The starting design was a 67-residue helical minibinder, modelled against a MOSC domain-containing protein from the Terrabacteria group. Its structures and all the binding effects below were predicted by computation, and none was measured.

Starting binder: QRLSRAEMMRNMAEAYERMSPEERELFLRAMERGEDDDDYREHREFYREFREAARSGDFEALRRYRQ

Target: MNGKLEHIHIAPSAGSPMQSLPSVEAVAGVGLTGDRYARREGFWKEDGEESRDVTLIEAEEIERLAAEAGIELGPGDSRRNLTTRGIRLNELVGKEFWIGSVLARATEVCEPCTHLVALTGKPVIKPLTHRGGLRADLLSSGRINLGDAVRVKA

Modelled complex:
Amino acid sequence: MNGKLEHIHIAPSAGSPMQSLPSVEAVAGVGLTGDRYARREGFWKEDGEESRDVTLIEAEEIERLAAEAGIELGPGDSRRNLTTRGIRLNELVGKEFWIGSVLARATEVCEPCTHLVALTGKPVIKPLTHRGGLRADLLSSGRINLGDAVRVKA
Amino acid sequence: QRLSRAEMMRNMAEAYERMSPEERELFLRAMERGEDDDDYREHREFYREFREAARSGDFEALRRYRQ
Repeated sequence: MNGKLEHIHIAPSAGSPMQSLPSVEAVAGVGLTGDRYARREGFWKEDGEESRDVTLIEAEEIERLAAEAGIELGPGDSRRNLTTRGIRLNELVGKEFWIGSVLARATEVCEPCTHLVALTGKPVIKPLTHRGGLRADLLSSGRINLGDAVRVKA
Repeated sequence: QRLSRAEMMRNMAEAYERMSPEERELFLRAMERGEDDDDYREHREFYREFREAARSGDFEALRRYRQ
């Protein structure tokens, strides 16, 4: 089963608006070029080992939020980097997977944050609990483009 | 489209008022865990103020103060 990459978003700094891109450079162990996570401005020194190279969300979960909770979000409103379709991201936790030619490892479910409520005024926490997406590390470098296949590594 | 602090506080208060008690508990718990979120850390004082208002039930005063 192959998923597809529908949207790419980055934010140049924490709290800044997400920017939609047609393609982006992925850098192993770092993140997406231009994104706040790739800047590594020392935010996570408490954990020391916490990796946040890239975040993903299923377009289906955004659509489900609208259909079941009446909450409309645009793709970038999720504040996730990569919006996919056709793949169940939660099933990837602990596994390696491809984003186009870039190898990634899924580390954990990305739970919704309260800042999303501040930005949207919408009660997204409960409906996105355990459905807010996926955090992953980048294991290789390369260019990621809209339409790239997203698939588990055999 | 960067929102002002006042707009974000109003958004938070309005969303919180629409939440069930279960949703409020999840929301406040997420806010505590959100200390690791880059967006949350940048607005740390804002979230502290909101949590204090939530504990006191003083959301109406925060909205009126802003208006």

The binder lay across the target's helical stretch from Thr114 to Lys126. In the binder's first helix, Met8, Asn11 and Met12 gathered around target Ala118, while Phe27 in the second rested on target Thr114, Val117 and Ile125. Tyr47 in the third hydrogen-bonded to target His115, and the acidic run from Asp36 to Asp39 reached a neighbouring surface that included target Trp44 and Arg79. This design was the first reference, and each variant was compared with the reference of the time.

The Ala30Asp variant was predicted to be less able to bind the target. Ala30, in the second helix, had packed against target Ile125, and with aspartate no reliable pose emerged. A short, charged side chain was probably costly so close to that hydrophobic surface.

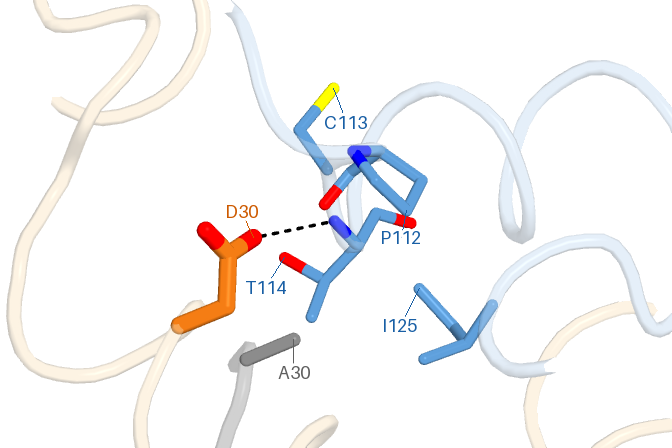
Ala30Asp near target Pro112, Thr114 and Ile125, with the old side chain gray, the new one orange and target residues blue. Each close-up shows one of several predicted models, with close polar atoms joined by dashes; the discussion ignores those that don't recur across predictions.

Per the model, Met8Ile + Ala15His probably lowered affinity sharply. In the first helix, Met8 had rested on target Ala118, and Ala15 had grazed target Val117 and the Gly121 to Pro123 loop. The variant could not be placed with confidence. Histidine may have crowded the loop, or branched isoleucine may have suited the helix poorly.

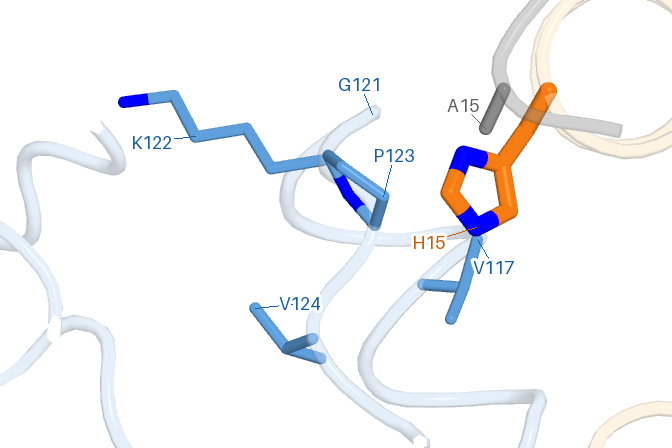
Ala15His beside target Val117, Gly121, Lys122 and Pro123.

Binding with Gly34Glu was predicted to hold about level. Gly34, in the second helix, had made no lasting contact, whereas glutamate packed on target Cys113 and Thr114 and hydrogen-bonded to the threonine's side chain and backbone. The pose shifted, however, and Asp39 lost its salt bridge to target Arg79 and its hydrogen bond to target Gly15. Gains and losses may have cancelled, and the reference stayed.

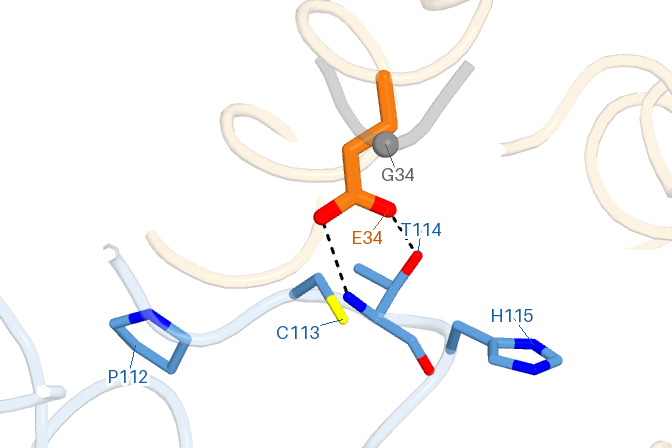
Gly34Glu beside target Cys113, Thr114 and His115.

The Arg2Pro + Arg5Pro + Gly34Glu variant was expected to bind better, and it became the reference. Glu34 made the same bonds to target Thr114, and the pose again shifted at the expense of Asp39's links to target Gly15 and Arg79. Pro2 only brushed the target, as Arg2 had, and position 5 stayed clear of it. Since Glu34 alone had been neutral, one or both prolines apparently mattered, perhaps by stiffening the start of the first helix. Their contacts did not explain the gain.

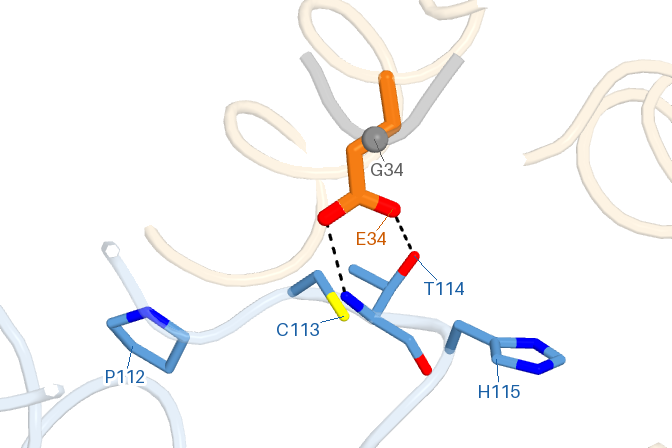
Gly34Glu, made with the two prolines, beside target Pro112 through His115.

In the model, Leu3His + Glu23Phe probably cut affinity severely, and no dependable pose was found. Leu3, in the opening loop, had packed on target Leu119, and Glu23, in the second helix, on target Lys126. The pair put a polar ring against a leucine and removed an acid beside a lysine, and either could have been responsible.

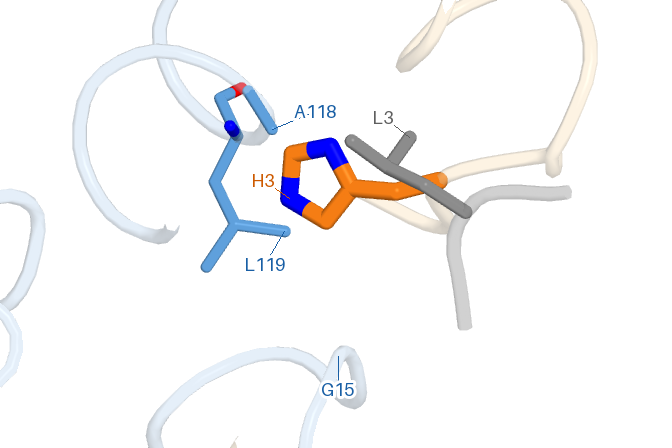
Leu3His near target Gly15, Ala118 and Leu119.

Binding with Leu3Ala was computed to worsen. Alanine scarcely reached target Leu119, and Ala15 also lost its packing on target Lys122. This single mutation suggested that position 3 needed enough hydrophobic length to cover the target's leucine.

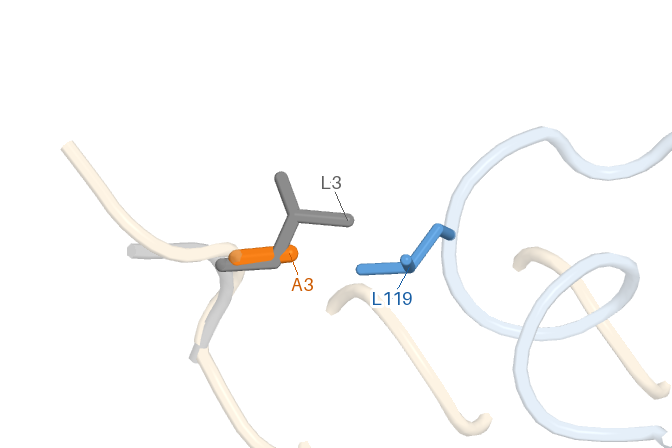
Leu3Ala beside target Leu119, with the old binder laid onto the new pose.

The Glu23Met + Asp39Asn variant was predicted to be far less able to bind, and it had no trustworthy pose. In the reference, Asp39 formed salt bridges from its loop to target Arg40 and Arg52, while Glu23 lay against target Lys126. Both mutations removed negative charge beside basic target residues, a plausible cause, though their shares could not be separated.

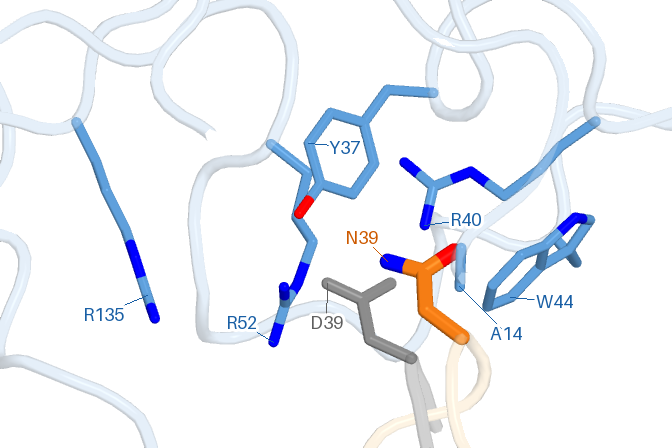
Asp39Asn among target Tyr37, Arg40, Trp44 and Arg52.

Per the model, Ala30Gln probably boosted affinity, and it was carried forward. Ala30 had by now only a faint contact with target Thr114. Glutamine packed on target Thr114 and Ile125 and hydrogen-bonded to the backbone of target Pro112, although Glu22 lost its salt bridge to target Lys126. Unlike aspartate, glutamine was neutral and could donate a hydrogen bond, which with its longer reach likely explained the difference.

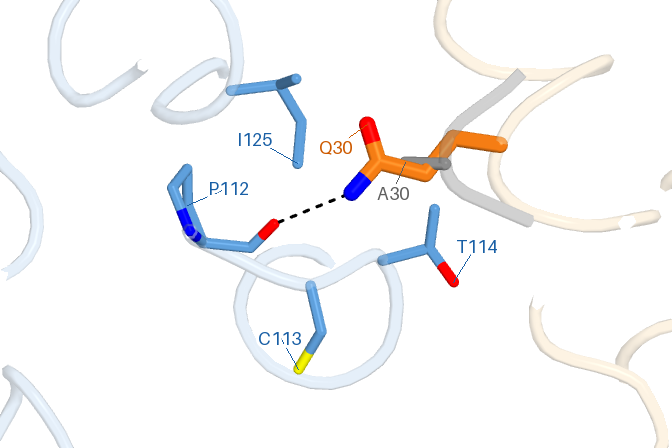
Ala30Gln beside target Pro112, Thr114 and Ile125.

Predicted binding with Asn11Asp + Ala15Ser worsened greatly, leaving no credible pose. Asn11 had hydrogen-bonded to the backbone of target Ala118 and packed by target Gly121, and Ala15 now sat against target Gly121, Lys122 and Pro123. Aspartate could not donate a hydrogen bond to a backbone carbonyl, and serine added polarity to a close contact. Either might have unseated the first helix.

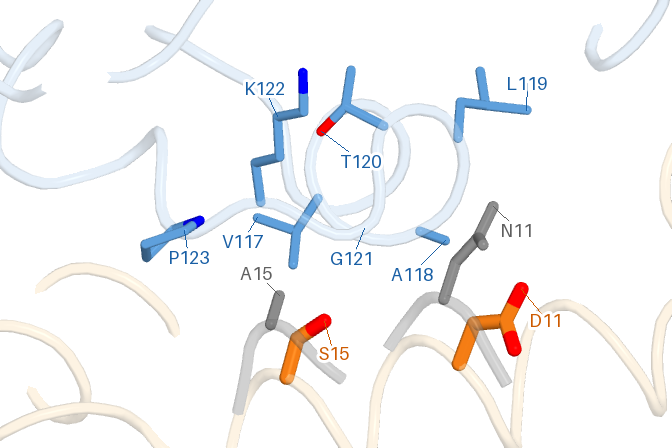
Asn11Asp and Ala15Ser along target Ala118 through Pro123.

The Leu3Ile + Glu14Asp variant was expected to bind about as well as the reference, and it was not kept. Isoleucine preserved the packing on target Leu119 and a backbone hydrogen bond that Leu3 had formed with target Gly15. Asp14, in the first helix, gave up only a marginal touch on target Gly121, and Glu22 regained its salt bridge. Both conservative changes seemed tolerated.

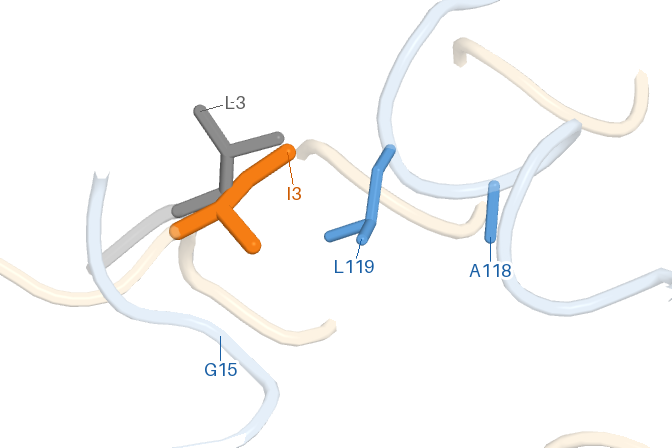
Leu3Ile near target Gly15, Ala118 and Leu119.

According to the model, Asn11Gln + Ala15Ser probably lowered affinity steeply, and the pose was again uncertain. Glutamine kept the amide with which Asn11 had bonded to target Ala118, but may have been too long to position it. Because Ser15 appeared in both this design and the Asp11 one, the serine could equally have explained both losses.

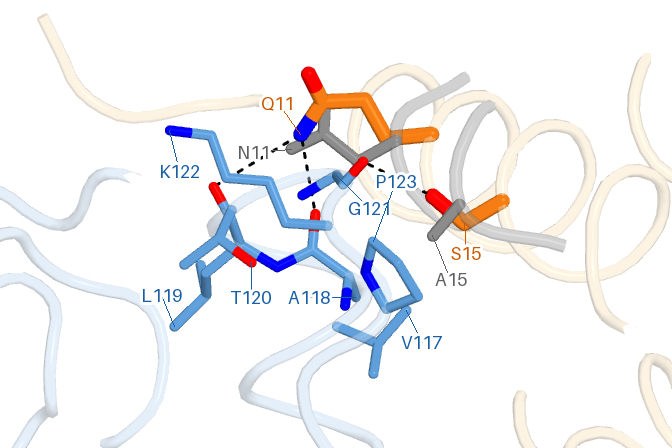
Asn11Gln and Ala15Ser along target Ala118 through Pro123.

Binding with Asn11Trp + Phe27Met was predicted to fall a long way, with no convincing placement on the target. Tryptophan put a large ring where a small amide had met the target's backbone at Ala118. Methionine removed the aromatic face that had covered target Thr114 and Val117. Neither effect was isolated.

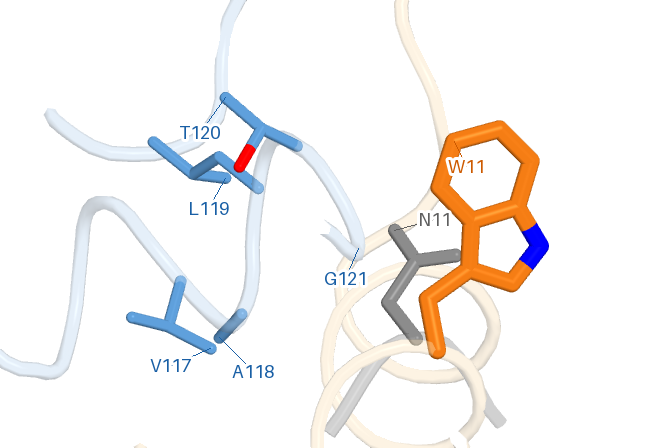
Asn11Trp near target Ala118 and Gly121, with the variant laid onto the earlier design's pose.

The Leu3Val + Phe27Ile variant was computed to be much less able to bind. Val3 still packed on target Leu119 but lacked the backbone bond to target Gly15. Ile27 touched target Thr114 and Val117, as phenylalanine had, and also target Ile125. The contacts hardly accounted for so large a drop, though both side chains were smaller and may have packed less tightly.

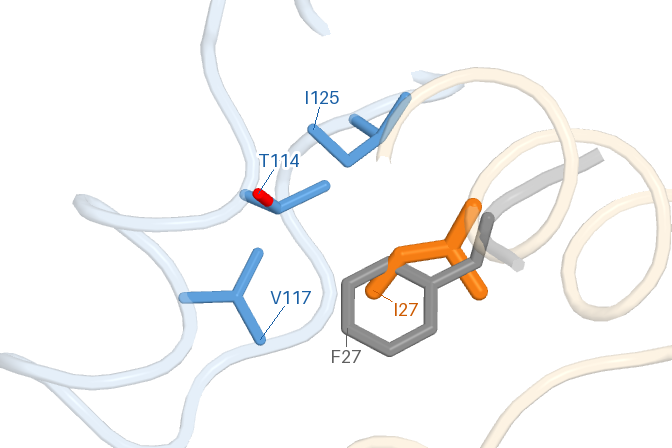
Phe27Ile against target Thr114, Val117 and Ile125.

Per the model, Met8Leu + Glu23Asp probably raised affinity, and this became the reference. Leu8 kept methionine's contact with target Ala118 and extended it to target Leu119. Asp23 formed a salt bridge with target Lys126, against which glutamate had only packed. Phe27 also reached target Ile125, while Leu3 lost its backbone bond to target Gly15. Better hydrophobic cover and charge pairing could each have contributed.

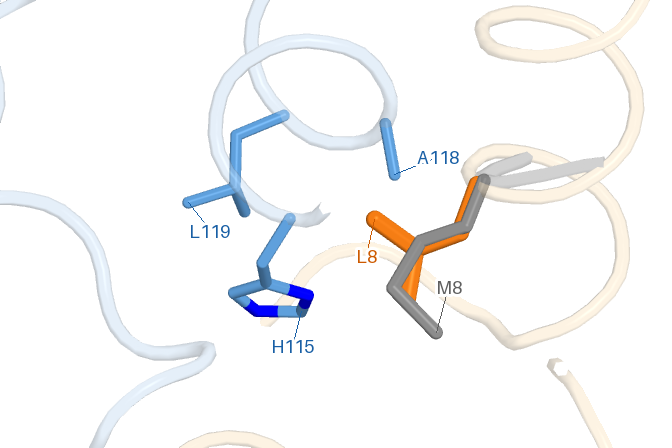
Met8Leu near target His115, Ala118 and Leu119.

Binding with Phe27Ile alone was predicted to worsen drastically. Isoleucine stayed on target Thr114 and Val117 but missed target Ile125. Gln30 also lost target Ile125 and Ala15 lost target Pro123, despite new packing by Met12 and Leu26. The broad ring apparently filled this patch in a way isoleucine could not, which may also have explained the drop with Leu3Val + Phe27Ile.

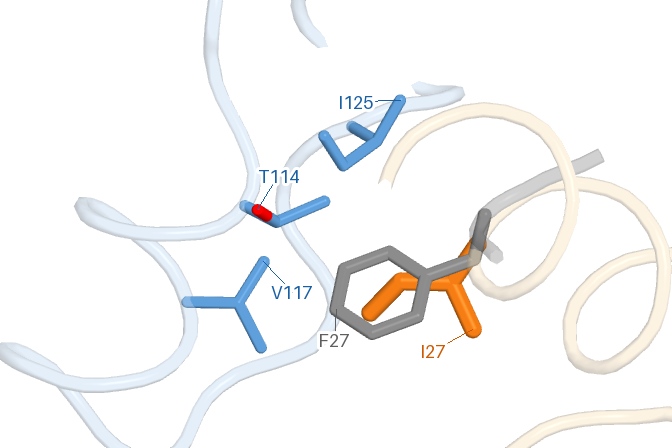
Phe27Ile as a single mutation, against target Thr114, Val117 and Ile125.

The Asp38Gly + Tyr40Arg variant was expected to bind better, and it became the reference. Both positions lay in the loop before the third helix. Asp38 had packed on target Trp44 and formed a salt bridge with target Arg40, and the binder's Tyr40 had touched target Cys113. Neither new residue held a steady contact, so the contacts did not explain the gain. A more flexible, less acidic loop may have relieved strain.

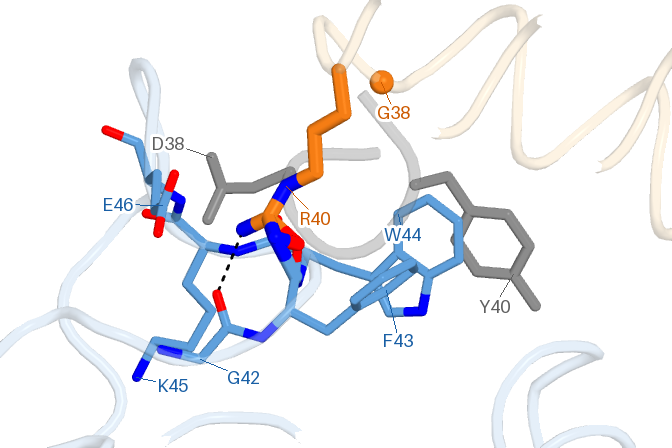
Tyr40Arg and Asp38Gly near target Gly42 through Glu46, with the old binder laid onto the new pose.

That design was the best overall, with a confidently modelled interface and predicted binding far better than at the start. It carried Arg2Pro + Arg5Pro + Met8Leu + Glu23Asp + Ala30Gln + Gly34Glu + Asp38Gly + Tyr40Arg.

Final binder: QPLSPAELMRNMAEAYERMSPEDRELFLRQMEREEDDGDRREHREFYREFREAARSGDFEALRRYRQ

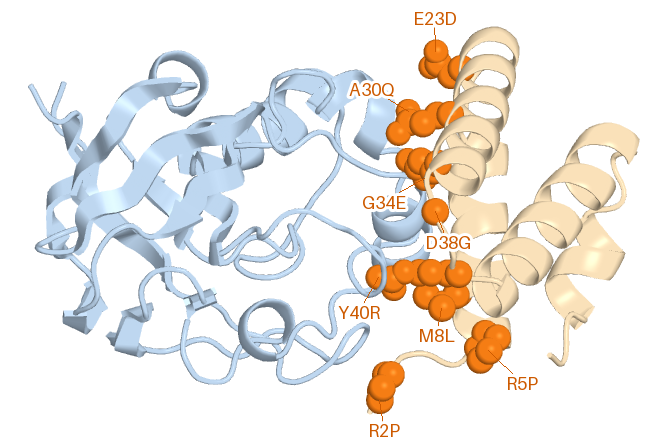
The whole final complex, with the target pale blue, the binder pale orange and side chains that differ from the start as orange spheres.

For this target, the predictions favored hydrophobic cover of the stretch from Thr114 to Lys126, edged with well-placed polar groups. The clearest preferences on the binder were phenylalanine at 27, over target Thr114, Val117 and Ile125, leucine or isoleucine at 3, against target Leu119, and glutamine at 30, reaching the backbone of target Pro112. Combined mutations lent weaker support to Leu8 on target Ala118 and Leu119, Asn11 at the backbone of target Ala118, a small Ala15 against the target's Gly121 loop, and an acid at 23 facing target Lys126. Glu34 bonded to target Thr114 but brought a predicted gain only alongside the prolines, while the contacts of Asp38 and Tyr40 seemed dispensable. The predictions argued against aspartate at 30, alanine at 3 and isoleucine at 27 and, less certainly, against replacing Asn11 or Ala15 or removing the acids at 23 and 39.